# Side chain by side chain: a minibinder for ribosomal protein bS6

The target, small ribosomal subunit protein bS6 from Chloroflexota: MFFSRRILVTELTNDYELVAIYSPEASQVETDESIKVINDFVSNNNGVVSEHDEWGMKRLAYPIKKFTEGNYSLIKFSILNDKINELNGMLQMNESILRHLITKV

The starting design, a 91-residue minibinder: DNNNDFPPGEALFMLNVVDGGKVTRYLVDARKEKDGTYIVSVVDLKTRENLERVVRKKASRKLMAKLVKEARSQPNPTITITLDQFKQMLQ

Modelled complex:
């Protein structure tokens, strides 16, 4: 009727990089809150943020959502492998983020 | 970001450019225009220097189209090319 799963699981993390391009209309408070959400998600999923590099406001080569500039950041981190899709979904729903890219190192 | 969430002909991806034993990493953002040219931004990940180009030459547009297609086929797009291909891409 029911079964008990006792599985010895090796938790696997990988190293990733996140590029996030924030809207110029996002306040510093909204941007900081987005960064905190990312940091908390990483730490809650066996991860560590190792670098956070803010590149600052840069002109875009072409408009994204009618904006001609965006605030670029790069975050280097580790996280459980099976949590990357959830992180991508969270970032896609974030209205302060014009575009993002997660790549595996 | 999955490039599939954006119009065809657009991609954001990481680019590894190999010259001998040296690898330089770039963030590339590219969009195909109605006239077939590409508007391209290339950011050196180490220096943060940005290079913007309008890619007009036929061979360069063909290479750019190949890279955009390859980037859009991957969930975590990182593409490796030679320095000669990189120079051609930006003509």
């Amino acid at each position: 009727m029911f079964f008990s799963r006792r599985i010895l699981v090796t938790e696997l993390t990988n190293d990733y990089e996140l590029v996030a391009i924030y809207s110029p209309e996002a306040s510093q408070v909204e941007t900081d809150e987005s960064i905190k959400v990312i940091n908390d998600f990483v730490s809650n999923n066996n991860g560590v943020v190792s670098e956070h590099d803010e590149w600052g406001m840069k002109r875009l080569a072409y408009p994204i959502k009618k904006f001609t500039e965006g605030n670029y950041s790069l975050i280097k981190f580790s996280i459980l492998n099976d949590k990357i899709n959830e992180l991508n979904g969270m970032l896609q729903m974030n209205e302060s983020i014009l575009r993002h890219l997660i790549t595996k190192v | 970001d999955n490039n599939n969430d954006f119009p065809p002909g657009e991609a954001l991806f990481m680019l590894n450019v190999v010259d001998g034993g040296k690898v330089t990493r770039y963030l590339v953002d590219a969009r195909k225009e109605k006239d077939g040219t590409y508007i391209v931004s290339v950011v050196d990940l180490k220096t943060r220097e940005n290079l913007e180009r309008v890619v007009r030459k036929k061979a360069s547009r063909k290479l750019m189209a190949k890279l955009v297609k390859e980037a859009r086929s991957q969930p975590n797009p990182t593409i490796t090319i030679t320095l000669d291909q990189f120079k051609q891409m930006l003509q």

The site lay mostly across the target's β-strands. There, V19, W55, Y72 and L101 offered nonpolar surface among the acidic E17 and D53 and the basic K58 and R99. A target loop carrying A61 and Y62 extended the site.

All structures and outcomes here were computed, and none was confirmed by experiment. Each round made changes to the current lead, the best binder up to that point.

## Round 1: Positions 45 and 52

Changing L to F at position 45 and E to W at position 52 produced about the same predicted binding. The binder's L45 had rested on target W55, and F45 also reached E17, V19 and L74. Binder W52 kept a contact with target A61 and added R59. The bigger rings touched more of the target for no net gain, so the starting design remained the lead.

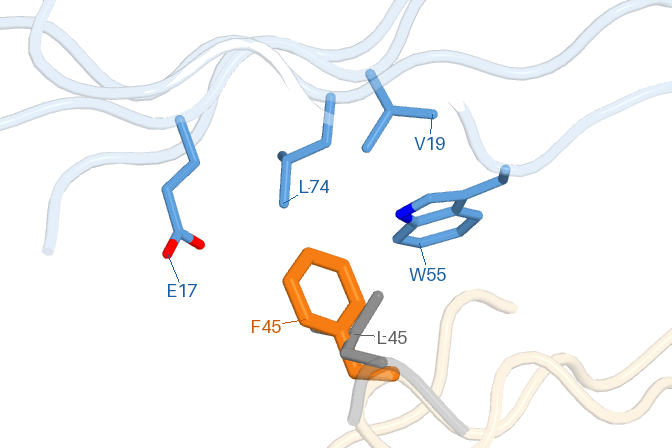
L to F at position 45 beside target E17, V19, W55 and L74, with the old side chain gray, the new one orange and the target's residues blue. Only one of the repeated predictions is pictured each time, with dashes for its possible hydrogen bonds; the description keeps to bonds found in a majority of the models.

## Round 2: Positions 10 and 48

For the binder carrying E to R at position 10 and R to E at position 48, predicted association was strongly disfavored relative to the current lead. Binder E10 had only grazed the target, but R48 had formed a salt bridge with target D53, hydrogen bonded to the E54 backbone and lain against W55. The variant could not be placed reliably. Repulsion between the new glutamate and D53 was a plausible cause, though either change could have contributed.

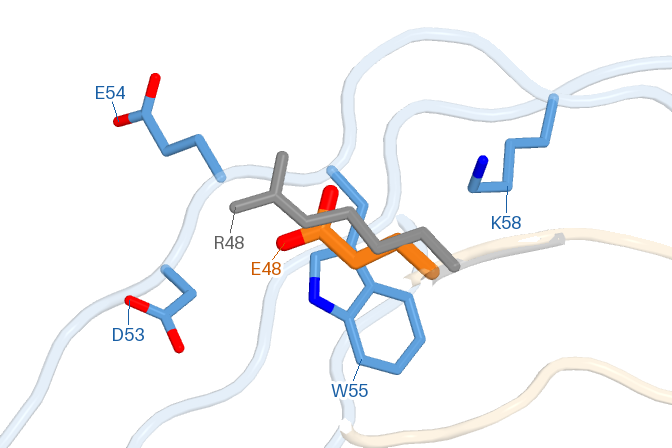
R to E at position 48, with target D53, E54, W55 and K58.

## Round 3: Positions 10 and 52

E to S at position 10 and E to A at position 52 sent predicted binding down. Binder position 10 stayed marginal, while position 52 lost its contact with target A61, probably because alanine was too short to reach it.

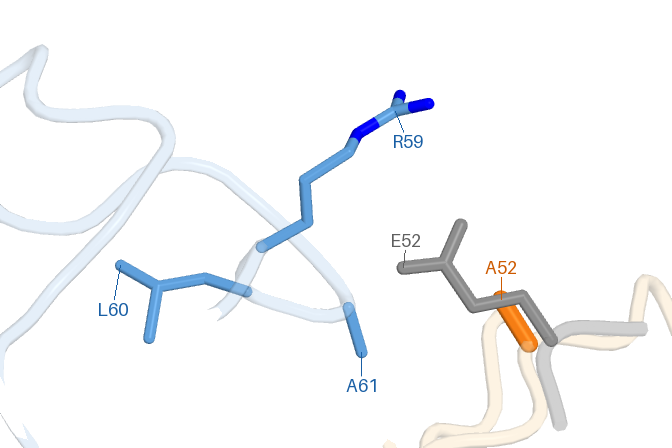
E to A at position 52, near target R59, L60 and A61.

## Round 4: Positions 10 and 25

Once E to F at position 10 and R to M at position 25 were introduced, the modelled interaction weakened. Binder F10 settled against target Y62. M25 still touched target E17 but lacked the charge for arginine's salt bridge, and the binder's N-terminus lost hydrogen bonds. The added packing apparently did not make up for these polar contacts.

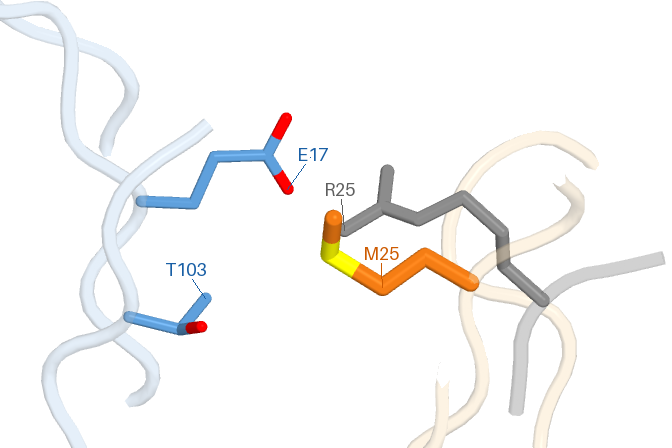
R to M at position 25, with target E17 and T103.

## Round 5: Positions 1 and 27

D to Y at position 1 and L to D at position 27 gave what was predicted to be a far poorer binder, with no dependable placement on the target. Binder D1 had bonded to target N88, R99 and H100, while L27 had nestled against target V19, W55 and Y72. Burying a carboxylate in such a nonpolar patch is usually costly, but that effect could not be separated from the loss of D1.

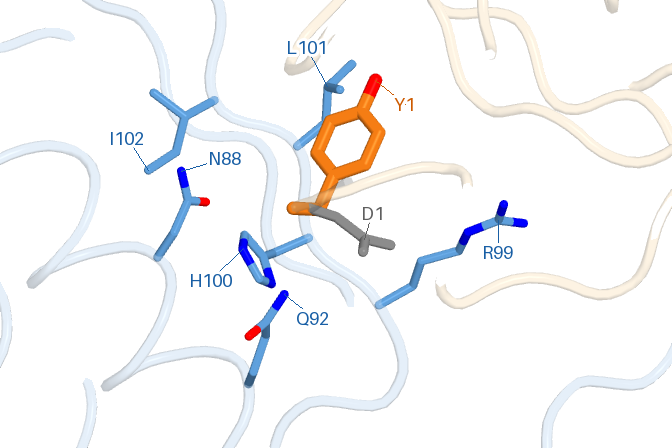
D to Y at position 1, laid onto the earlier design's pose, near target N88, R99 and H100.

## Round 6: Position 41

This round examined S to R at position 41, which greatly diminished predicted binding. The serine had just brushed target A61. Arginine pressed against it and hydrogen bonded to the backbone of target R59, while binder D1 lost a hydrogen bond to target H100. These contacts did not explain so large a drop, though bulk or positive charge may be unwelcome here.

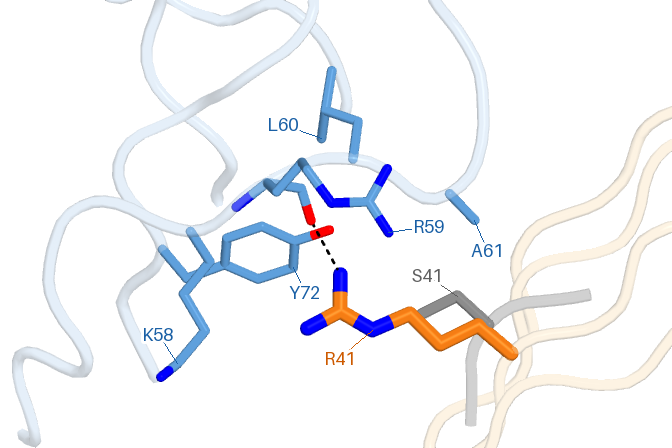
S to R at position 41, with target K58, R59, L60, A61 and Y72.

## Round 7: Positions 6 and 14

What F to D at position 6 and M to R at position 14 produced was much weaker predicted binding. Binder position 6 let go of target R99. R14 gained a salt bridge to target E17 and a hydrogen bond to the K104 backbone, but gave up methionine's contact with L101. The binder's N-terminus also shed hydrogen bonds. The new charges seemed a poor exchange for nonpolar packing.

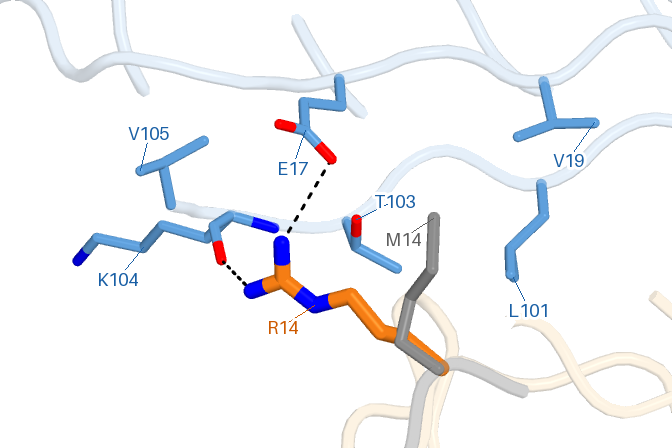
M to R at position 14, with target E17, L101, T103 and K104.

## Round 8: Positions 11 and 29

With A to Y at position 11 and D to Y at position 29, computed association was disfavored relative to the current lead. Binder Y11 found no lasting contact. Y29 still leaned on target Y62, but without aspartate's hydrogen bond to that residue or its salt bridge to target R99. Binder E10 picked up a bridge to R99, which apparently was not enough.

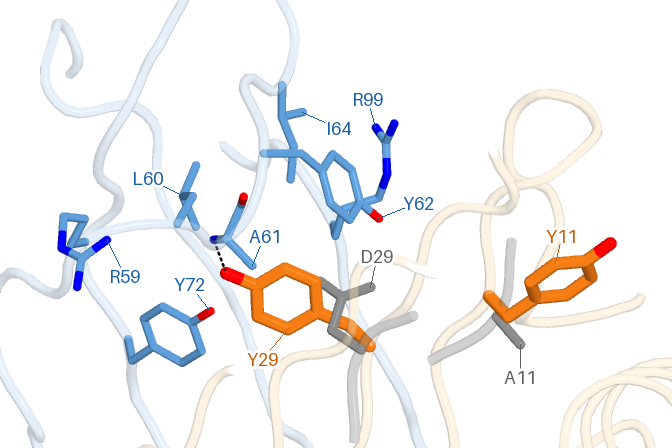
D to Y at position 29 and A to Y at position 11, near target A61, Y62 and R99.

## Round 9: Positions 48 and 52

R to K at position 48 and E to N at position 52 sent predicted binding up. Binder K48 lost arginine's hydrogen bond to the target's E54 backbone but preserved the D53 salt bridge and the packing against W55. Binder N52 stayed against target A61 and added a hydrogen bond to the R59 backbone. An amide can donate such a bond where a carboxylate cannot, which may have helped, although neither change was tested alone. Both were carried forward in the new lead.

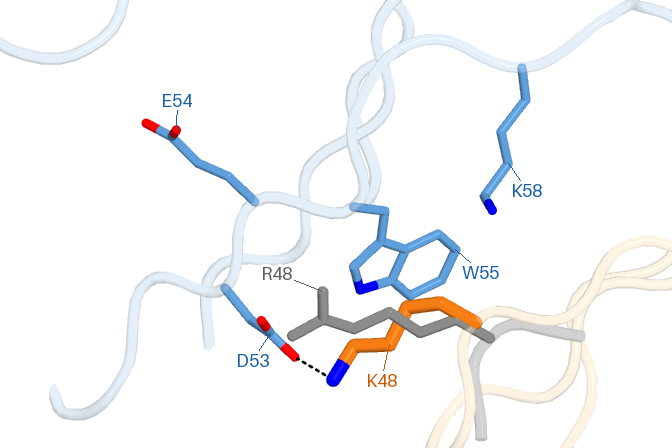
R to K at position 48, with target D53, E54, W55 and K58.

## Round 10: Positions 10 and 31

Once E to R at position 10 and R to N at position 31 were introduced, the predicted interaction weakened. In the current lead, binder E10 formed a salt bridge with target R99. Arginine removed it and only skimmed target Y62, while binder position 31 kept its contact with that ring. The charge reversal was the more obvious suspect, but it was not isolated.

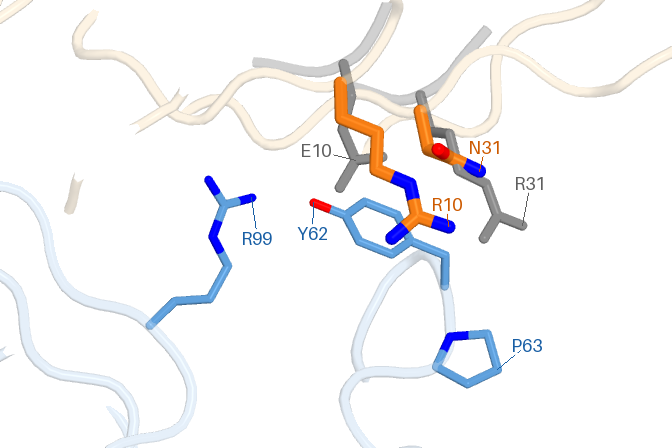
E to R at position 10 and R to N at position 31, with target Y62, P63 and R99.

## Round 11: Positions 43 and 48

V to K at position 43 and K to M at position 48 made for a poorer predicted binder than the current lead. Binder K43 traded valine's contact with target W55 for Y72 and put a positive charge beside target K58. Binder M48 still lay on W55 but lost the salt bridge to target D53 and a backbone hydrogen bond to K58. Either change could have hurt.

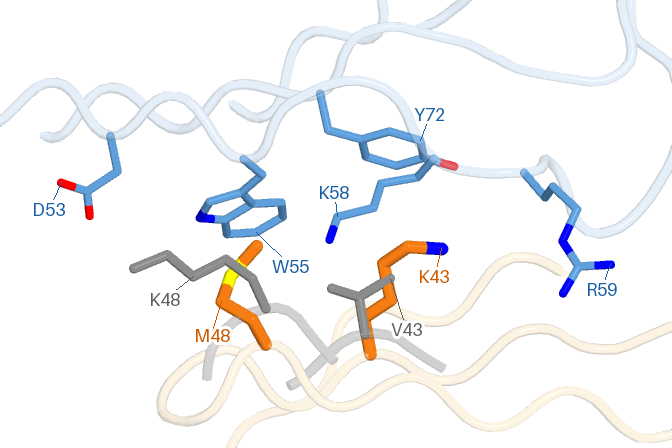
K to M at position 48 and V to K at position 43, with target D53, W55, K58 and Y72.

## Round 12: Positions 12 and 48

Here the changes were L to D at position 12 and K to Y at position 48, and modelled binding was sharply diminished. Binder D12 still touched target R99 and L101, even forming a salt bridge with R99, but it set a charge against a leucine. Binder Y48 hydrogen bonded to target W55 and lost the bridge to D53. The new polar bonds probably failed to repay these costs.

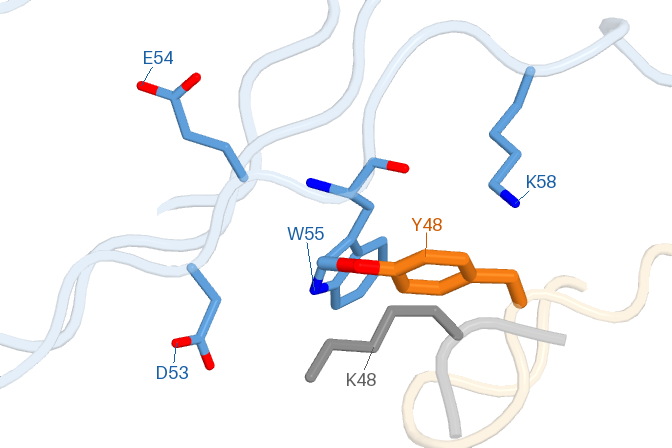
K to Y at position 48, with target D53, E54, W55 and K58.

## Round 13: Positions 3 and 78

N to A at position 3 and T to K at position 78 produced essentially unaltered predicted binding. Both binder positions had been on the fringe of the interface. Now the A3 backbone hydrogen bonded to target Q92, and K78 to the backbone of target K104. Bonds at an edge compete with water, which may be why they added little. Neither change was kept.

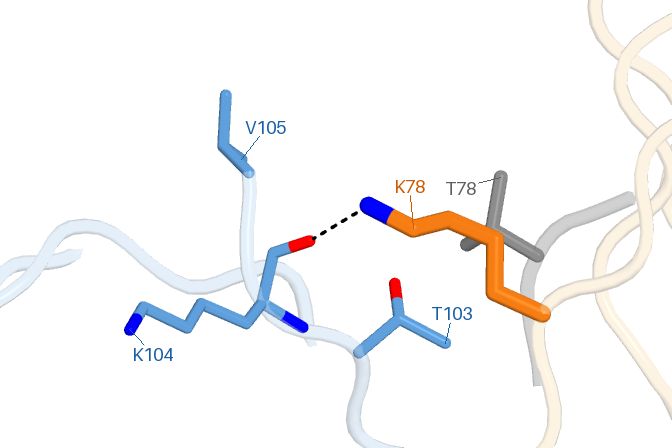
T to K at position 78, beside target T103, K104 and V105.

## Round 14: Position 76

For the binder carrying N to Y at position 76, predicted association was favored over the current lead. The asparagine, in a binder loop, had hardly reached target I102, T103 and K104. Tyrosine packed against all of them, plus Y16 and I84. This lone change earned the credit, probably by covering a largely nonpolar patch, and the variant became the lead.

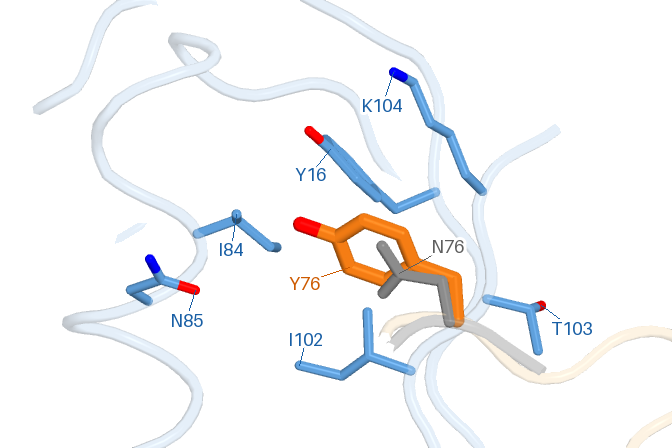
N to Y at position 76, with target Y16, I84, I102, T103 and K104.

## Round 15: Positions 6 and 31

F to L at position 6 and R to K at position 31 left predicted binding about flat. Binder L6 lay against target R99 as phenylalanine had, and K31 took over arginine's contact with target Y62. Similar side chains seemed to do similar jobs, and the lead stayed as it was.

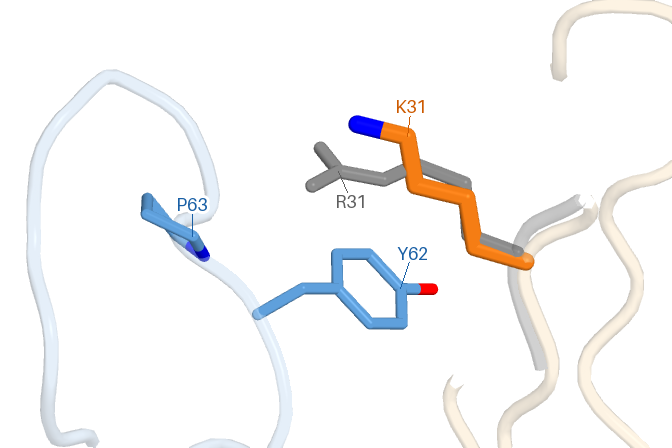
R to K at position 31, beside target Y62 and P63.

## Round 16: Position 76

Once Y to F at position 76 was introduced, the modelled interaction persisted much as before. Phenylalanine touched the same target residues, suggesting that the ring mattered and the hydroxyl was dispensable. The lead kept its tyrosine.

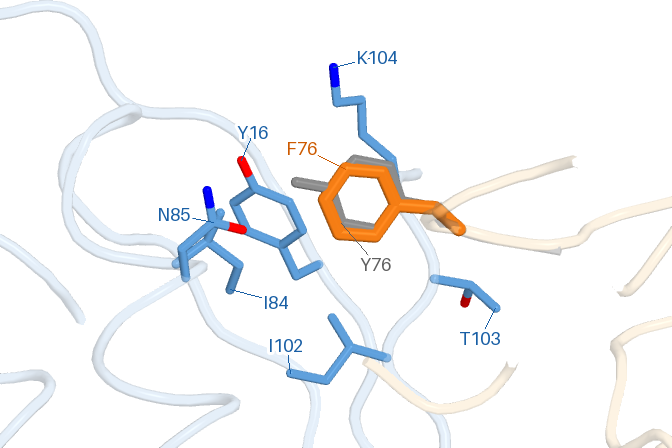
Y to F at position 76, with target Y16, I84, I102, T103 and K104.

## Round 17: Positions 6 and 39

F to L at position 6 and I to L at position 39 gave a predicted better binder than the current lead, and both were kept. Binder position 6 still met target R99, and position 39 still met target A61 and Y62, so the contacts did not explain the gain. L6 had been part of a neutral pair in round 15, which hinted at a better fit for L39 without establishing it.

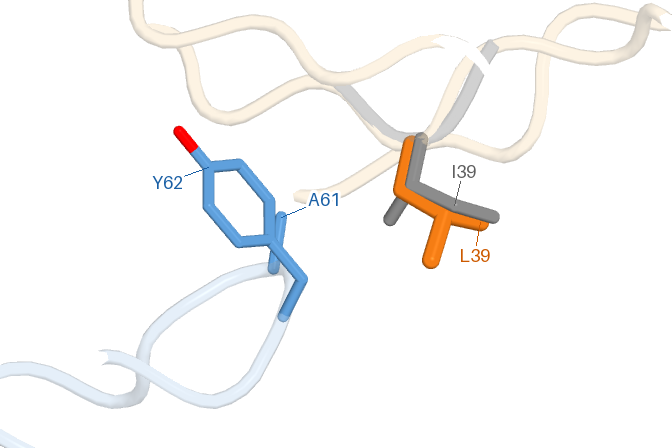
I to L at position 39, beside target A61 and Y62.

## The resulting design

The best design overall came from round 17: DNNNDLPPGEALFMLNVVDGGKVTRYLVDARKEKDGTYLVSVVDLKTKENLNRVVRKKASRKLMAKLVKEARSQPYPTITITLDQFKQMLQ

It differed from the start by carrying L6, L39, K48, N52 and Y76, and its predicted binding was far better.

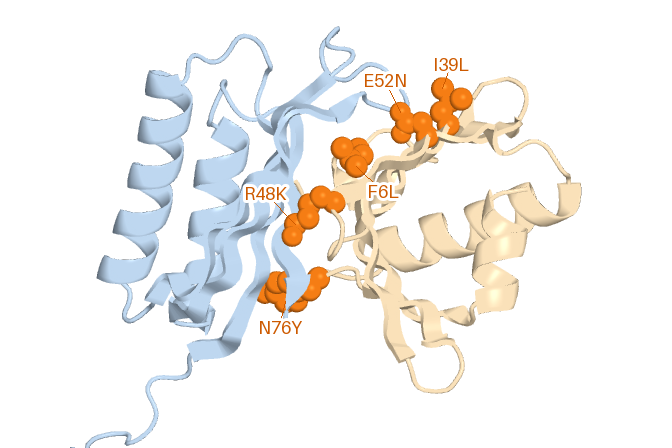
The final complex, with the target pale blue, the binder pale orange and the side chains that differ from the start as orange spheres.

## What this target wants from a binder

The predictions favored nonpolar side chains over the target's nonpolar surface: binder L27, V43 and L45 around target W55, binder L12 and M14 by target L101 and T103, and binder L39 against target A61 and Y62. Leucine or phenylalanine at binder position 6 suited the flank of target R99. The clearest single gain was an aromatic ring at position 76, where tyrosine and phenylalanine served about equally on target Y16, I84 and I102.

They also favored matched charges: binder K48 or R48 for target D53, binder R25 for target E17, and binder D29 and E10 for target R99. Hydrogen bonds from binder D1 to target H100 and from binder N52 to the target's R59 backbone completed the interface. Most of these preferences were inferred from paired changes, so they are less certain individually.

The predictions argued against putting charges at the binder's packing positions 6, 12, 14, 27 and 43, against removing or reversing its paired charges, and against arginine in place of the small S41. Extra contacts alone were no guarantee, since several variants gained a hydrogen bond or salt bridge and were still predicted to bind worse.